# Minibinder variants against a calcineurin-like phosphoesterase domain

The target is a calcineurin-like phosphoesterase superfamily domain-containing protein from the Terrabacteria group.

Target sequence: MDKIAVISDIHSNLPALEAVVRDIRRRHIRRIVCLGDLVGKGPQPCEAVDRIRELCETTVQGNWDHGINNPQDKETGLWQQRLLGTERLRYLR

Starting binder: QSRLERFIDSLSSKALRKFARKLAKKFKRAAKRAKKRGGGSGGIGVLIIVKSSEPLSDVLKIIFFLKDLFDFDNYPVKVIIELN

Modelled complex:
């Protein structure tokens, strides 16, 4: 029986992502798809994006992923854009 | 007609609509559990396990709609799909 894990709403929370991945691997599931909302809210956006790129065969843009690629008018958004860098922003587009 | 009912009615097949209704019930239960715990615990996130013989693209579309409808934005969501 083929199994696929679908994950979403990571929101820069790397510890939560690692806990989810450990559970997926314990269940012997190799295929992982991400339905977006990788960034926002949490403290480790670069690490979360980098980890998802390693793990998932497919990623679909979520509302937060799309939003961070738009012009920002708040300090938190500007800081996130600078921290992520152009390469990660391109991946989230 | 509710937002969920409109979405389900838009699906192309009776089998897919039936699958969507079943999955929506699972999402609703998961949302109630997450709300009681203040949005989750221990970084595990919300877990939903479902079997499907439907095409993966259709299943993902349904999951994407349901995660938005039930507002799981506060915690990682994990759906495990067992394919035939």
């Amino acid at each position: 029986m083929d199994k696929i894990a679908v994950i979403s709403d990571i929101h820069s929370n790397l510890p939560a992502l690692e806990a989810v991945v450990r559970d997926i691997r314990r269940r012997h599931i190799r295929r992982i798809v991400c339905l977006g909302d990788l960034v926002g809210k949490g403290p480790q956006p670069c690490e979360a994006v980098d980890r998802i790129r390693e793990l998932c065969e497919t990623t679909v843009q979520g509302n937060w992923d799309h939003g961070i690629n738009n012009p920002q008018d708040k300090e938190t958004g500007l800081w996130q854009q600078r921290l992520l860098g152009t390469e990660r922003l391109r991946y989230l587009r | 007609q509710s937002r969920l009912e409109r979405f389900i009615d838009s699906l192309s097949s009776k089998a897919l609509r039936k699958f969507a209704r079943k999955l929506a019930k699972k999402f609703k239960r998961a949302a109630k559990r997450a709300k009681k715990r203040g949005g989750g615990s221990g970084g595990i996130g919300v877990l939903i396990i479902v079997k499907s013989s439907e095409p993966l693209s259709d299943v993902l579309k349904i999951i994407f709609f349901l995660k938005d409808l039930f507002d799981f934005d506060n915690y990682p969501v994990k759906v495990i799909i067992e394919l035939n």

All structures and binding effects here are computed predictions, not measurements.

## The binder's loops and interface periphery

For the N74H variant, predicted affinity holds steady. Binder loop residue N74 only grazes target K41, and histidine finds no lasting partner, so little seems to be at stake here. The starting binder remains the best design so far.

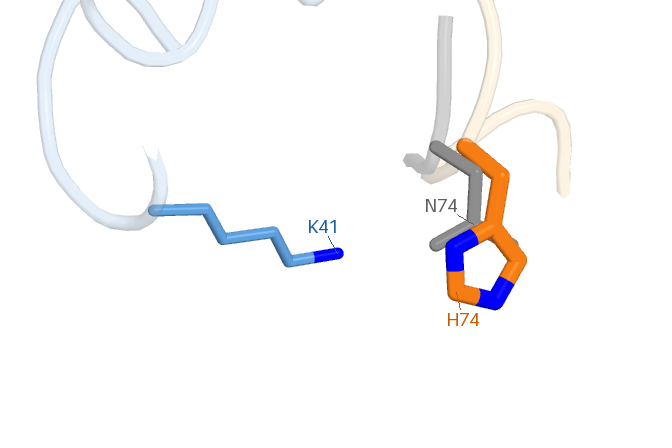
N74H near target K41, with the old side chain in gray, the new one in orange and target residues in blue. Throughout, dashed lines are the polar contacts of just the one model drawn; some don't hold up in repeat predictions, and the text doesn't count them.

Compared with the starting binder, G43V+V77Y is predicted to be equivalent and is not kept. In the loop, binder V43 brushes target A16, as glycine did. On the binder's second strand, Y77 loses valine's backbone hydrogen bond to target S8. The pose shifts: the binder's third helix gives up contacts with target I4 and L35, while binder K51 reaches target M1.

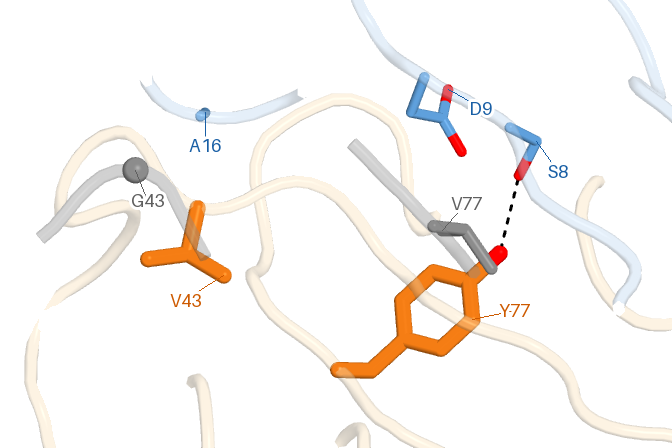
G43V+V77Y with target S8, D9 and A16, the old binder overlaid on the new pose.

I44V is modelled as an equally effective binder and is set aside. The shorter loop side chain loses faint contacts with target A19 and V20, and binder P76 slips off target I10, apparently at little cost.

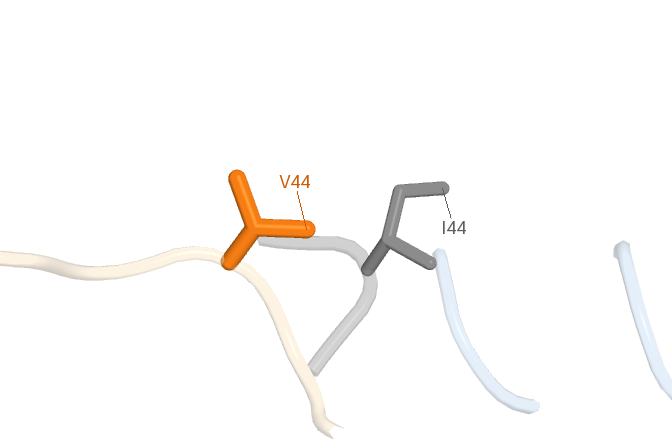
I44V with the old binder overlaid on the new pose, and no target residue close enough to draw.

The predicted grip of L56H+N74Q+P76N+L83R loosens, and the variant is dropped. Its placement on the target is too uncertain to read new contacts. Previously, binder L56 and L83 both lay against target I4, and binder P76 against target I10 and A16. Making these nonpolar side chains polar or charged plausibly spoils the packing, though no single substitution can be blamed.

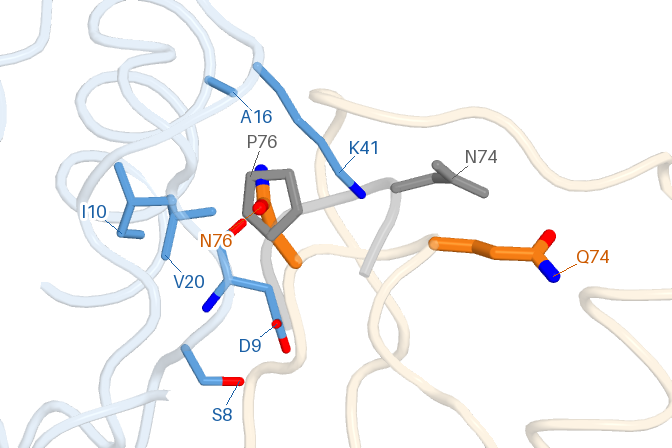
P76N and N74Q with target residues including I10, A16 and K41.

For predicted binding, G43A+V77P is inconsequential, so the starting binder stays. Binder A43 only skims target N13 and A16. Proline has no amide hydrogen to donate, and the backbone bond from binder position 77 to target S8 disappears. In the shifted pose, binder V46 bonds to target S8 instead and binder L47 meets target V20 and D23, which may offset the loss.

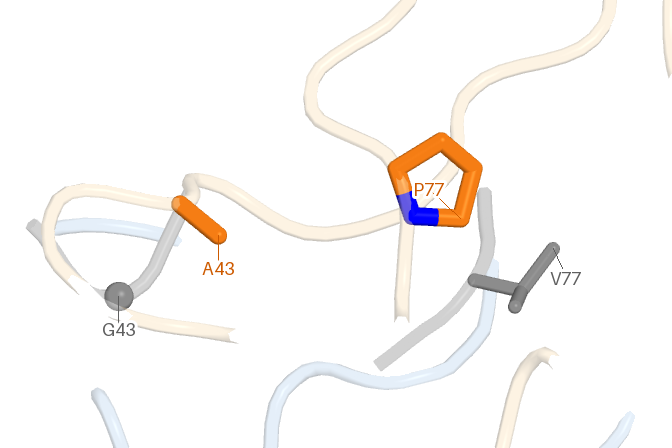
G43A+V77P with the old binder overlaid on the new pose, and no target residue near enough to show.

## The strand pairing and nearby loops

For K78Q+I81V, predicted affinity improves, making it the best design so far. Both positions lie on the binder's second strand, which pairs with a target strand through its backbone. Binder Q78 trades lysine's salt bridge to target D23 for a hydrogen bond, staying against target V20 but leaving I24. Binder V81 keeps the backbone bond to target I4 and loses side-chain contact with target V6.

Nearby, binder V77 gains contact with target D9, while binder K67 loses its salt bridge to that residue. A neutral amide may be easier than a charge to bury beside target V20, but the contacts do not clearly explain the gain, and neither substitution is tested alone.

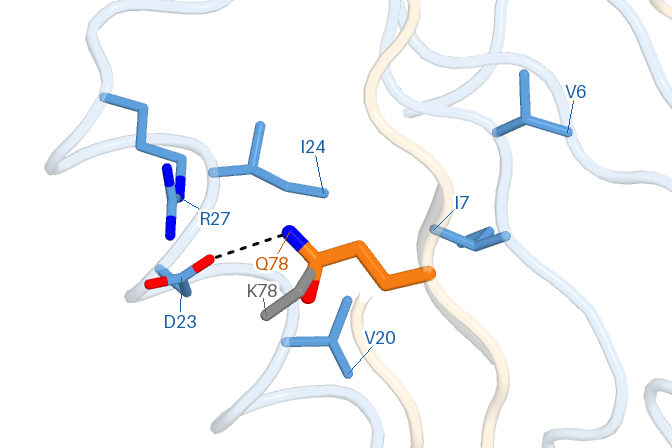
K78Q with target residues including V20, D23 and I24.

Against the new best design so far, G43N is computed to be equivalent and is not kept. Glycine only grazes target A16, whereas asparagine rests against target P15 and A16. Extra contact from this possibly flexible loop seems to be worth little.

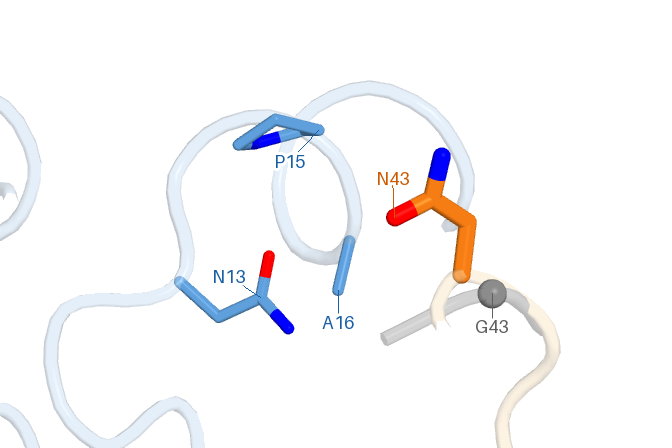
G43N with target N13, P15 and A16.

G42S is predicted to bind equally well and is also left behind. The binder's loop exchanges glancing contacts with target N13 and A16 for equally faint ones with target P15, A16 and A19.

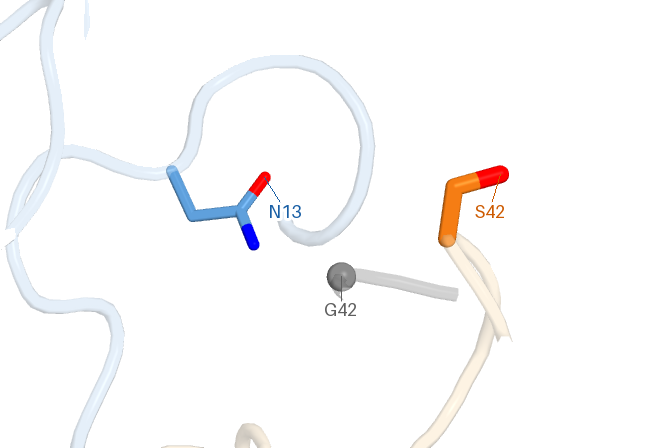
G42S with target N13.

The modelled grip of N74Q neither tightens nor loosens, and binder N74 stays. Like histidine, glutamine loses the marginal contact with target K41. This suggests that the other substitutions caused the decline in L56H+N74Q+P76N+L83R, although the background now differs.

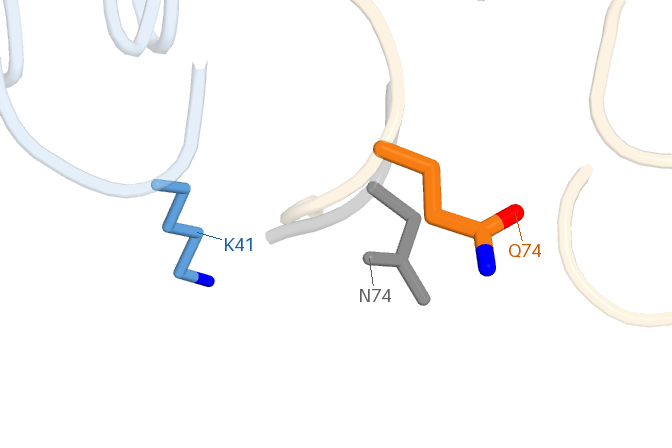
N74Q with target K41.

I49L+E82Q makes no appreciable difference to predicted binding and is not adopted. On the binder's first strand, L49 skims target R27 just as isoleucine does. On the second, Q82 lies against target M1 and K3 as glutamate does, and binder I80 gains contact with target A5. The glutamate has no salt bridge to target K3, which may be why its charge appears dispensable.

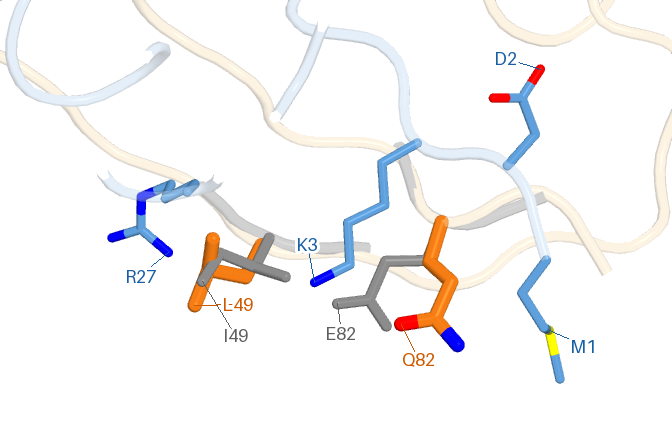
I49L+E82Q with target M1, D2, K3 and R27.

For N84V, computed affinity is unchanged, and the substitution is not kept. Valine at the binder's C-terminus settles against target M1, which asparagine only brushes. Both residues are chain ends, so their contact may be too mobile to matter.

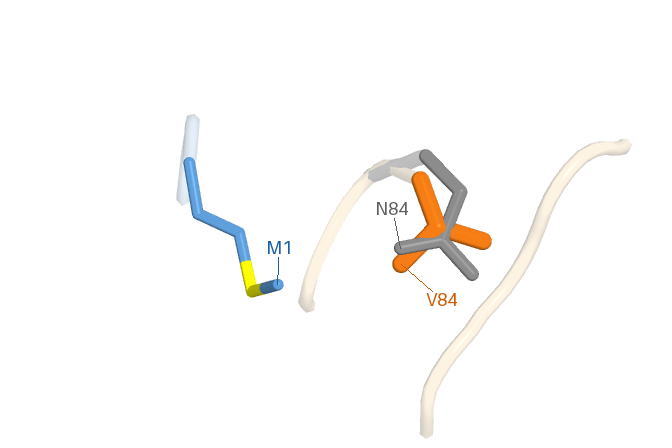
N84V with target M1.

Relative to the best design so far, V77L is predicted to be equivalent and is set aside. Leucine preserves the backbone bond to target S8 but loses contact with target D9, and binder P76 leaves target A16. With tyrosine and proline also tolerated in paired substitutions, position 77 seems undemanding about its side chain.

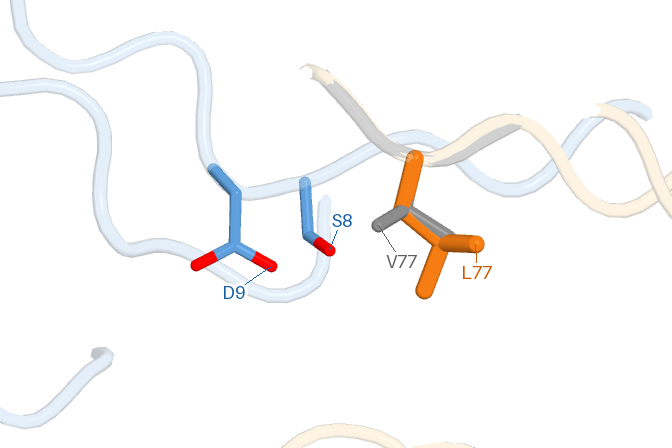
V77L with target S8 and D9.

## The third helix and the strand's packing

L56V+I63T+K67L+P76Y is predicted to be a much weaker binder and is discarded. In the binder's third helix, V56 still touches target I4, but T63 keeps only target L35 and loses V6, as does the unchanged binder L60. Binder L67 stays against target S8 and L35 but cannot form lysine's salt bridge to target D37.

On the strand, binder Y76 retains contact with target A16 and adds a hydrogen bond to target N13. Uncovering target V6 and losing the charge pair probably outweigh that addition, though the individual effects cannot be separated.

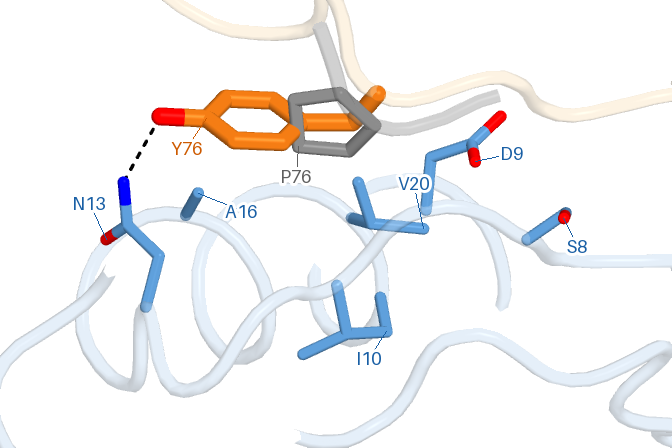
P76Y with target residues including I10, N13 and A16.

The predicted grip of V81D+L83I loosens, and the variant is not kept. The binder adopts a different pose, losing the backbone bonds from position 81 to target I4 and from position 83 to target D2. Binder D81 instead forms a salt bridge with target R27, and binder I83 meets target K3 rather than D2 and I4. Aspartate is a poor strand former and may unsettle the pairing, but either substitution could contribute.

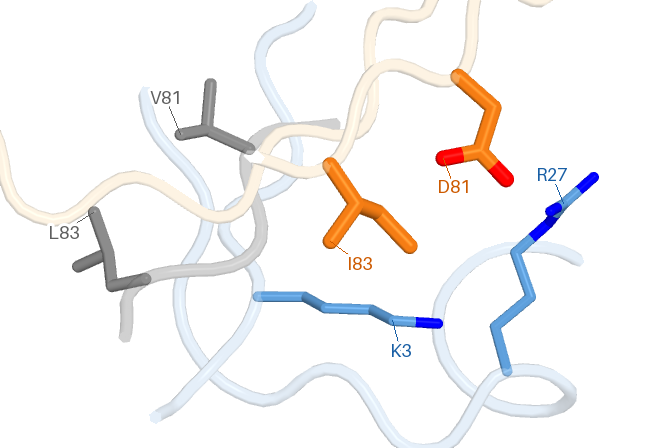
V81D+L83I with target K3 and R27, the old binder overlaid on the new pose.

For predicted binding, P76I is beneficial, and it becomes the best design so far. At the start of the binder's second strand, proline touches only target A16, whereas isoleucine reaches target I10, A16, L17 and V20. A branched aliphatic side chain appears to fill this hydrophobic patch better than proline, or than tyrosine in the earlier combination.

Binder Q78 also gains contact with target I7, while binder V77 leaves target D9. The predicted gain comes despite binder D68 now sitting near the like charges of target D9 and D37.

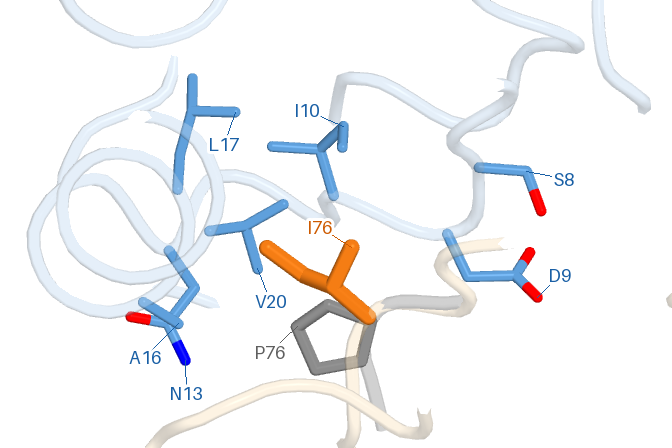
P76I with target residues including I10, A16, L17 and V20.

For I44V+L47F+I63L+F64Y, predicted affinity improves, and all of these substitutions are carried forward. Binder V44 remains marginal, skimming target A16 and A19. On the first strand, binder F47 lies against target R27, which leucine only grazes; aromatic rings often sit well against arginine. In the helix, binder L63 keeps target V6 but releases L35. Binder Y64 retains phenylalanine's contacts with target L35 and V60 and adds a hydrogen bond to the backbone of target Q61.

Binder D68 now hydrogen-bonds to target N63 and is clear of target D9 and D37, while binder I80 gains contact with target A5. The added bonds, aromatic packing and eased repulsion could all help. I44V alone had no clear effect earlier, and none of the others is isolated.

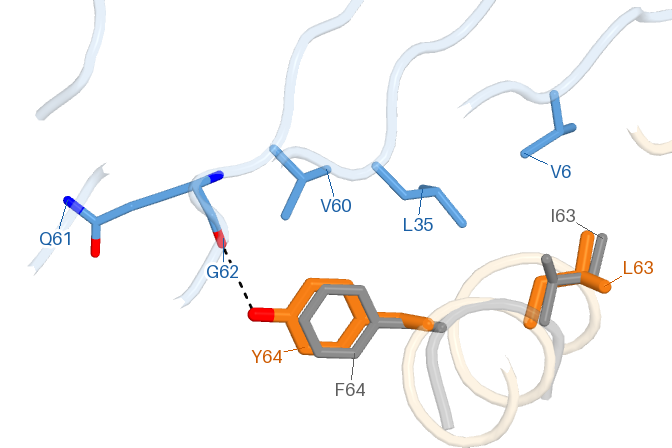
F64Y and I63L with target V6, L35, V60, Q61 and G62.

## The resulting design and the target's preferences

The overall best design carries I44V+L47F+I63L+F64Y+P76I+K78Q+I81V. It is predicted to bind far better than the starting binder, with a confidently modelled interface.

Final binder: QSRLERFIDSLSSKALRKFARKLAKKFKRAAKRAKKRGGGSGGVGVFIIVKSSEPLSDVLKILYFLKDLFDFDNYIVQVIVELN

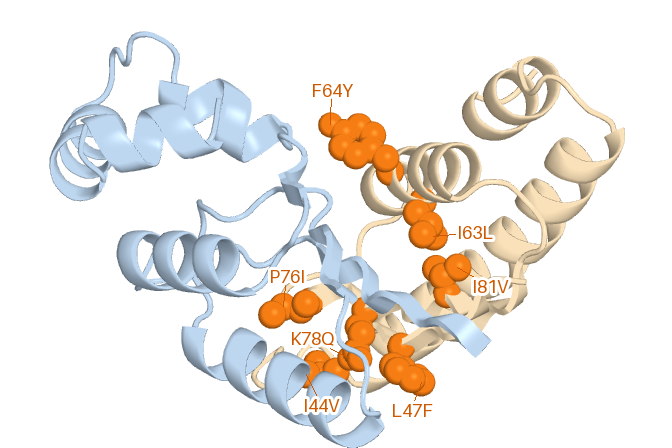
The whole final complex, with the target pale blue, the binder pale orange and side chains that differ from the start as orange spheres.

The predictions favor a binder that extends the target's sheet, with binder V77, V79, V81 and L83 making backbone hydrogen bonds to target S8, V6, I4 and D2, respectively. The clearest side-chain preference is isoleucine at binder position 76, against target I10, A16, L17 and V20. Neutral Q78 suits the boundary between target V20 and D23, while nonpolar I80 covers target A5 and I29.

On the helix, the predictions favor leucines at binder positions 56, 60 and 63 over target I4, V6 and V33. Binder Y64 covers target L35 and V60 while bonding to the target backbone, and binder K67 supplies a positive charge for target D37. An aromatic residue at binder position 47 fits against target R27. These preferences rest on combined substitutions or retained contacts, so they are less certain.

The combinations to avoid, by these predictions, put polar or charged residues at nonpolar binder positions 56, 63, 76, 81 and 83, or strip the charge from binder K67. The substitutions tried at binder loop positions 42, 43, 44, 74 and 84 show no predicted benefit of their own.